The target is the chromosomal replication initiator DnaA C-terminal domain-containing protein from Marivita.

Target sequence: MDQERQILEYTAEYYRITVNDLVSSTRRRHIARPRQCAYLLCHELLRRGWSDIARTFGGRHHVTIMDGVQAVADRNDRREQAFLAAARAHFKRQMGF

Starting nanobody, numbered sequentially along the chain: QVQLAESGGGLVQAGGSLRLSCAASGRTDSLVLMGWFRQAPGKERDFVAGIEWISGVTYYADSVKGRFTITRDNYKNTLYLQMDSLKPEDTAVYYCKGVYQDPVTREFVNVWGQGTLVTVSS

This is the structural model for those sequences.
């Protein structure tokens, strides 16, 4: 299983949604916000470029990915930051840190 | 592939400071995580500090928090460990570790340096 799929699965499980939800076009907040957090993890942990991430998430425009990552930063939402911290800890342990 | 080379180890008195460097070469555009580990005589290799290469998020072992600072220079592809207020208990061989993504398999690959000895005398 590639690491991109692992991020999607971790995110889906944490938020109790599906991987299909995450890659879908839905703009419903309870799916769109976890999706944006997954964009950030793909970029920062997998070193994926914006166009590569866009293709993974249903062929979106790369500007949508960039805006999504910025939106996570701008919101600075406590629940989202807790998710990101948990995800970072999970994946760094898999890397032996 | 990525290659790592540590430098900066030596002998220092307790309370002193040292700065370790780890130069990364090769496919450094694939680095995702780097850090420092140490191994004291007769002990296991322990985590000291780490940094996410893109985000700059840092991690520290409790035993070094507040005394050690991990930093990176993206232009030189070099990892640093500033070690202040050194104690005899910090005596160890310090190893640089990197994690990079294999461009073909897309799996994470660990790489280690050869180590640099730090001796802290009382």
């Amino acid at each position: 299983m590639d690491q991109e799929r692992q991020i999607l699965e971790y995110t889906a499980e944490y938020y109790r949604i599906t991987v299909n939800d995450l890659v879908s076009s839905t703009r419903r907040r309870h799916i769109a916000r976890p999706r944006q957090c997954a964009y950030l993890l793909c970029h920062e942990l997998l070193r994926r470029g914006w166009s590569d991430i866009a293709r993974t998430f249903g062929g979106r425009h790369h500007v949508t990915i960039m805006d999504g990552v910025q939106a996570v930063a701008d919101r600075n939402d406590r629940r989202e930051q807790a998710f990101l911290a948990a995800a970072r800890a999970h994946f760094k342990r898999q890397m032996g840190f | 592939q990525v290659q790592l080379a540590e430098s900066g180890g030596g002998l220092v008195q307790a309370g002193g400071s040292l700065r370790l460097s780890c130069a990364a070469s090769g496919r450094t555009d694939s680095l995702v995580l780097m850090g420092w580990f140490r191994q004291a005589p007769g002990k296991e290799r322990d985590f000291v500090a780490g940094i996410e290469w893109i985000s700059g998020v840092t991690y520290y072992a409790d035993s070094v928090k507040g005394r050690f600072t991990i930093t990176r220079d993206n232009y030189k592809n070099t990892l640093y460990l500033q070690m202040d207020s050194l104690k005899p208990e910090d005596t160890a061989v310090y190893y640089c570790k990197g994690v990079y993504q294999d461009p073909v398999t897309r799996e994470f690959v660990n790489v280690w340096g050869q180590g640099t000895l730090v001796t802290v005398s009382s």

All structures and binding outcomes here are computed predictions, not measurements.

The first trial pairs S55T in CDR2 with F108L in CDR3, and the result is a predicted loss for binding. T55 still sits against the target's E44, and L108 covers the same target residues as the phenylalanine: Q3, L46 and M95. Elsewhere, binder V32 reaches target R47, but binder E52 loses its packing and salt bridge with target R88. That loss may matter, though neither substitution can be singled out. The starting sequence remains the working design.

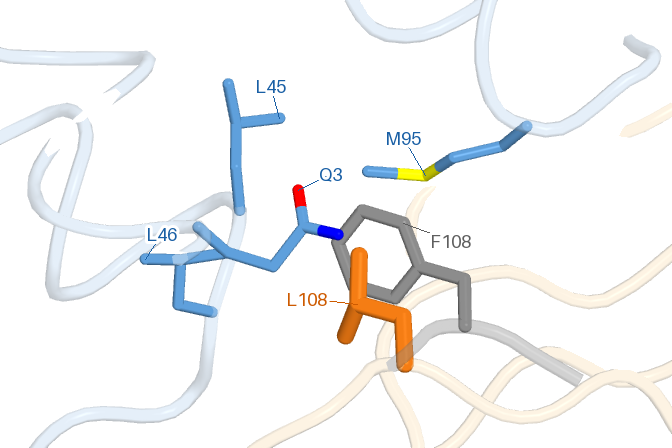
F108L beside target Q3, L45, L46 and M95, with the old side chain gray, the new one orange and target residues blue. Dashes in these pictures mark polar contacts in a single prediction; some don't hold up in repeat predictions, and the text doesn't count them.

Checked in silico, V57D with Y59E in CDR2 looks like a wash. Both new carboxylates form salt bridges with the target's K92, and D57 leans on target R88, which the valine only grazes. Replacing the tyrosine's packing on K92 with charge pairing may be an even trade, since exposed charges already interact well with water. The pair is dropped.

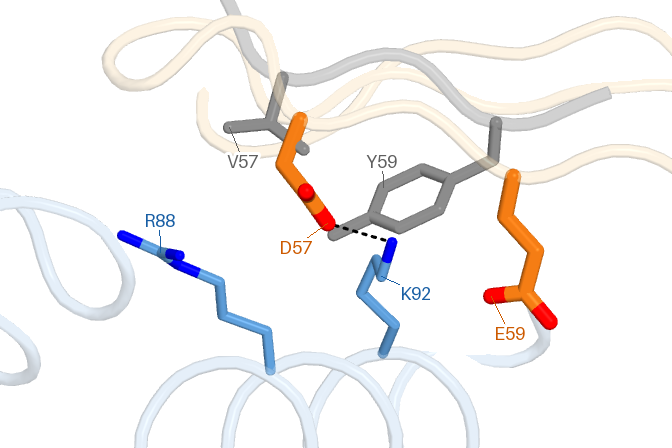
V57D and Y59E with target R88 and K92.

Introduce S30R in CDR1 and what you get is no real shift in predicted binding. Serine and arginine both only brush the target's R47, so the longer side chain finds no new partner. S30 stays.

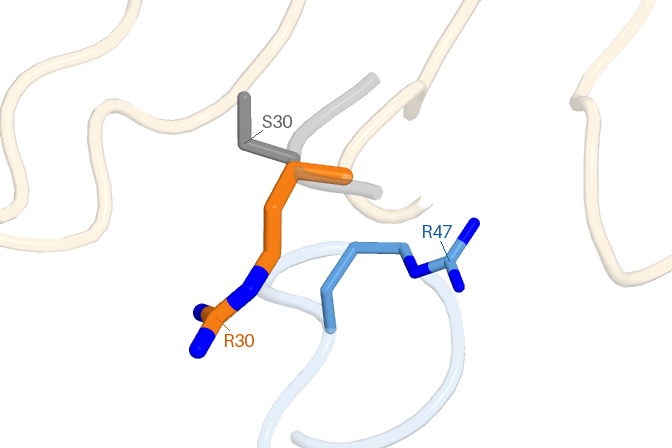
S30R near target R47.

E107D in CDR3 is binding-neutral in the model. The glutamate hardly meets the target's Q3, and the shorter aspartate is just as marginal against target M1. This position appears peripheral, and E107 is retained.

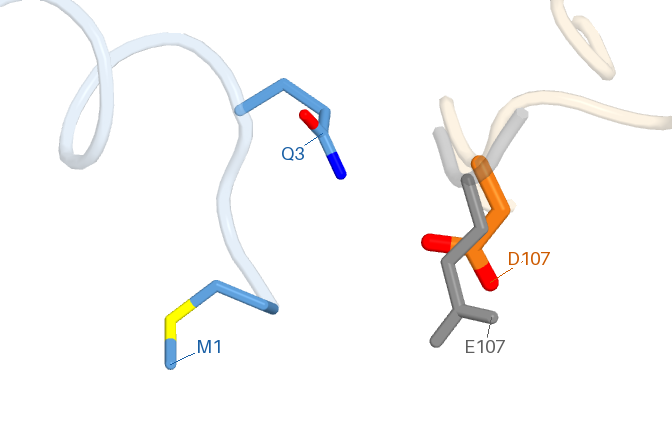
E107D with target M1 and Q3.

Modelled, L33W in CDR1 looks like a major binder downgrade. The leucine nestles against the target's K92, M95 and F97, whereas the tryptophan variant cannot be placed reliably on the target. An indole is probably too bulky for that space, and it is discarded.

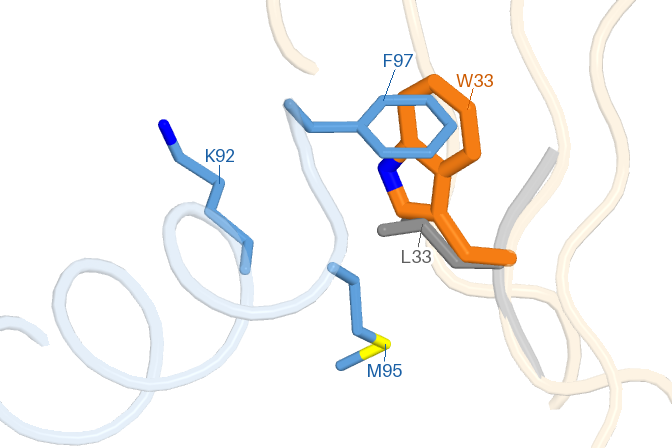
L33W laid onto the earlier design's pose, with target K92, M95 and F97.

Put in L33I instead and you get an improvement in predicted binding. Isoleucine holds on to the target's M95 and F97 but lets go of K92, and binder S55 slips off target E44. Those lost contacts don't explain a gain, though the beta-branched shape may suit the hydrophobic patch better. L33I enters the working design.

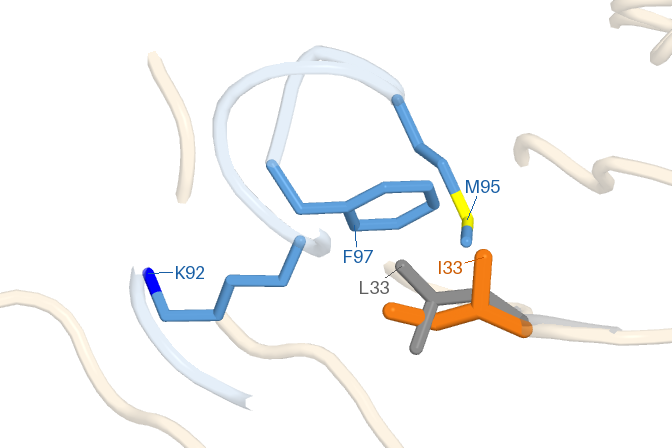
L33I against target K92, M95 and F97.

Q101R in CDR3 is predicted to be binding-neutral. The glutamine hydrogen-bonds to the target's R48. Arginine instead lies against target L46 and hydrogen-bonds to its backbone, while bringing a positive charge close to R48. The new contacts and the repulsion plausibly cancel, and Q101 stays.

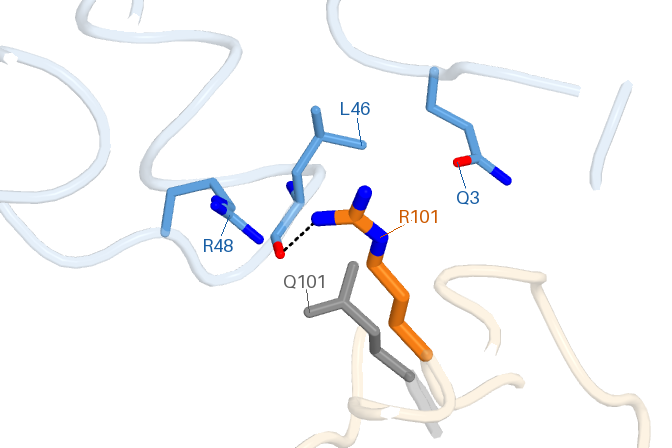
Q101R among target Q3, L46 and R48.

Run in silico, M34L in CDR1 with E52W in CDR2 looks like a large binder upgrade. Position 34 only skims the target's F97, before and after. At 52, the glutamate has a salt bridge with target R88 but sits close to the like-charged target E44. Tryptophan removes that repulsion, spreads across target L45, R88, F91, K92 and M95, and hydrogen-bonds to the R88 backbone. Binder I33 and F47 also pick up target K92, and binder I54 reaches target H43.

Burying a broad ring among nonpolar side chains and the aliphatic stems of arginine and lysine is the likely explanation, although neither substitution is tested alone. Both are carried forward.

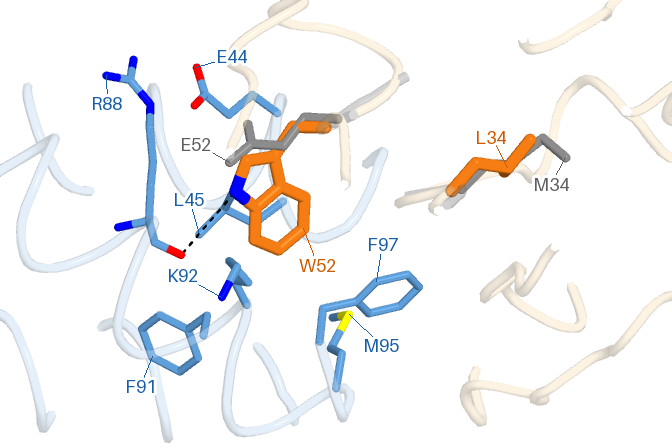
E52W and M34L with target E44, L45, R88, F91, K92, M95 and F97.

Introduce W53L in CDR2 and the model gives an improvement in binding. Neither side chain does more than graze the target's R47. Elsewhere, binder V32 gains target L46, while binder R106 loses a backbone hydrogen bond to target Q3. The direct contacts don't account for the result, so the smaller residue may help indirectly by letting neighboring loops settle. W53L joins the working design.

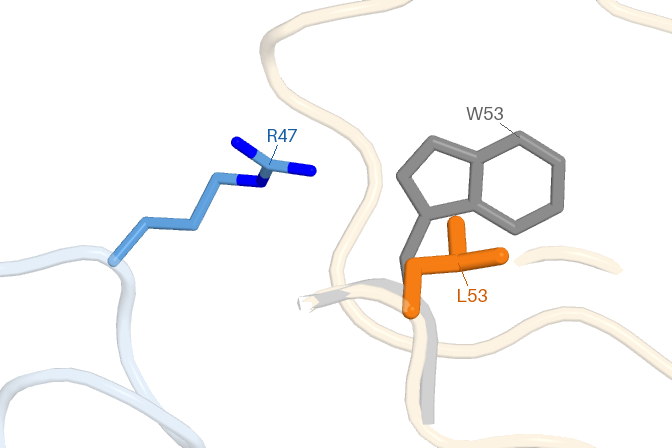
W53L near target R47.

I54T in CDR2 is a computed loss for binding. Isoleucine spans the target's H43, E44 and R47, while threonine retains only E44. These target residues are polar, but their ring and methylene surfaces apparently suit the larger, nonpolar side chain. I54 stays.

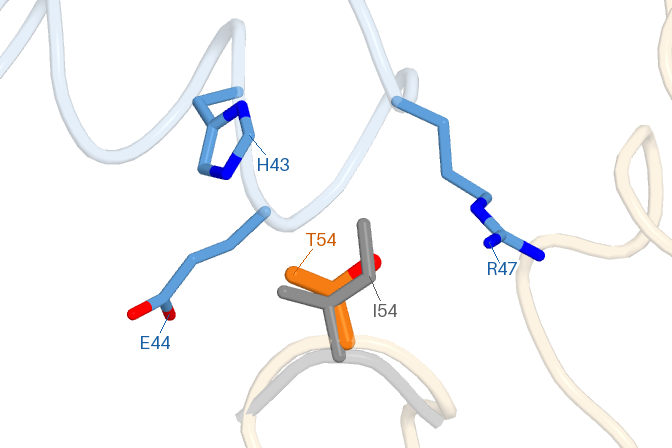
I54T against target H43, E44 and R47.

In the prediction, F108Y in CDR3 looks like a wash. Tyrosine keeps the target's Q3 and L46 and adds a hydrogen bond to the L46 backbone. It gives up target M95, however, and binder V32 comes away from target R47. The polar gain seems to offset the lost packing and no more, so F108 remains.

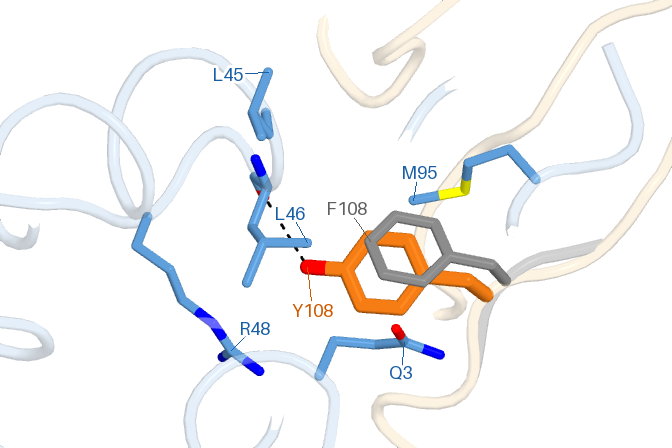
F108Y with target Q3, L45, L46, R48 and M95.

Introduce L34D in CDR1 and what you get is a steep decline in predicted binding. The leucine has only a glancing contact with the target's F97, yet the aspartate variant yields no trustworthy complex. This position usually points into a nanobody's core, so a buried charge could disturb the support for the binding loops. L34 is kept.

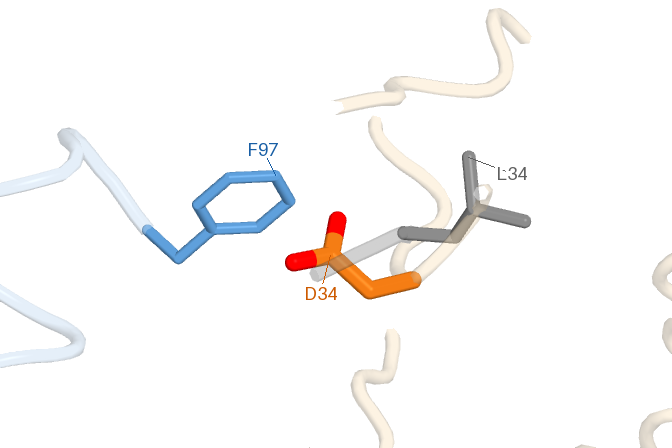
L34D laid onto the earlier design's pose, near target F97.

S30D in CDR1 comes out binding-neutral in the model. Despite its opposite charge, aspartate stays at the fringe of the target's R47, as serine does, and forms no salt bridge. With arginine also making no difference earlier, charge here seems unimportant. The working design is unchanged.

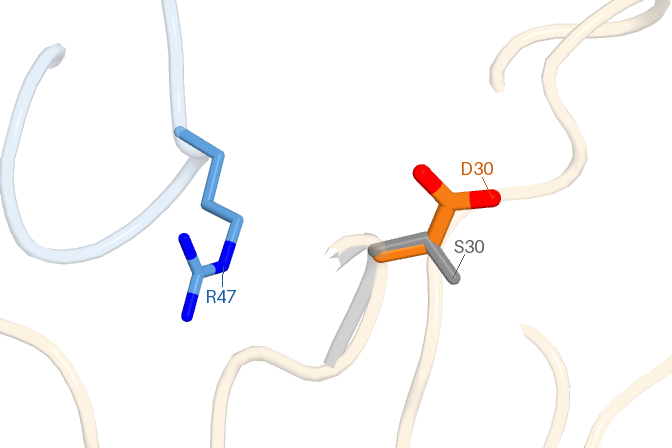
S30D near target R47.

Checked in silico, I54T together with V99L in CDR3 looks like a severe binder downgrade. T54 again loses the target's H43 and R47. L99 touches target M95 and F97 just as valine does, but its neighbors shift: binder I33 loses M95, binder W52 stops packing against target R88, and binder K97 moves its hydrogen bond from the backbone of M95 to that of target G96. The drop exceeds that of I54T alone, suggesting that leucine crowds a snug patch, at least in this combination. Neither is adopted.

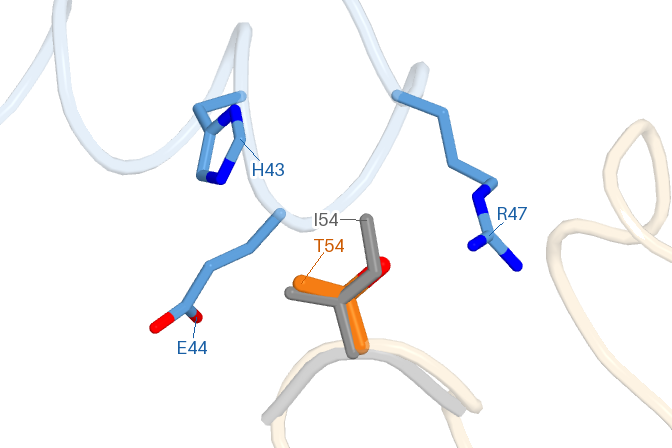
I54T with target H43, E44 and R47.

Swap in R106K in CDR3 and predicted binding barely shifts. Arginine forms salt bridges with the target's E4 and D52 and rests against the like-charged target R48, whereas lysine makes no lasting contact. Those bridges may be worth little once solvent exposure and the nearby repulsion are taken into account. R106 stays.

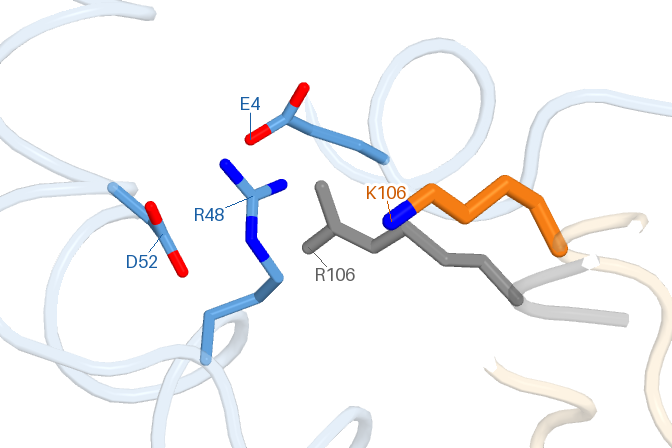
R106K among target E4, R48 and D52.

S55H in CDR2 is a predicted loss for binding. Histidine keeps serine's contact with the target's E44 and adds packing and a hydrogen bond to target R88, but binder V57 loses its own contact with R88. The ring may be displacing a useful neighbor. S55 is retained.

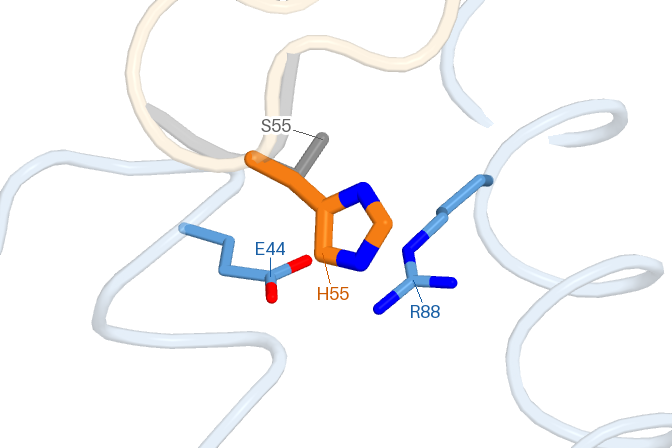
S55H with target E44 and R88.

The best design overall carries L33I, M34L, E52W and W53L. It is predicted to bind far better than the start, with a confidently modelled interface.

Final sequence: QVQLAESGGGLVQAGGSLRLSCAASGRTDSLVILGWFRQAPGKERDFVAGIWLISGVTYYADSVKGRFTITRDNYKNTLYLQMDSLKPEDTAVYYCKGVYQDPVTREFVNVWGQGTLVTVSS

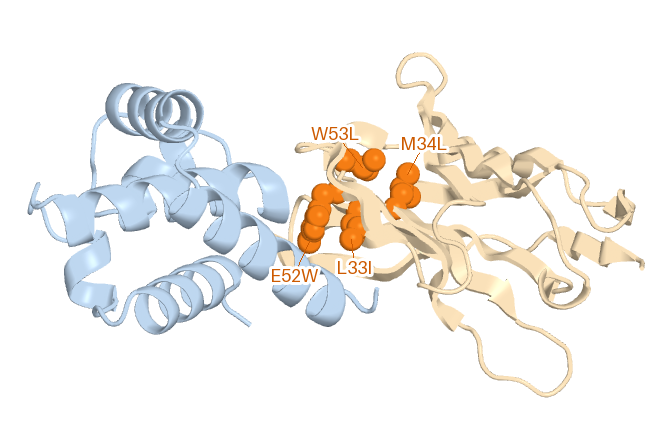
The whole final complex, with the target pale blue, the binder pale orange and side chains that differ from the start as orange spheres.

For this target, the predictions favor well-fitted hydrophobic coverage of L45, L46, F91, M95 and F97, along with the stems of R88 and K92. On the binder, that means a broad aromatic at 52, compact branched residues at 33 and 99, and framework F37 and F47 against target F97. Binder 54 is better as isoleucine than threonine, 53 as leucine than tryptophan, and 55 as a small serine, while 108 accepts phenylalanine or tyrosine. In the final model, binder D29 and L31 hydrogen-bond through their backbones to target R47, and binder K97 to the backbone of target M95, though these bonds are not tested directly.

The predictions argue against a bulky ring at binder 33, an acidic residue at 34, histidine at 55 and probably leucine at 99. They show little return from extra salt bridges at 57 and 59, or from the substitutions tried at 30, 101, 106 and 107.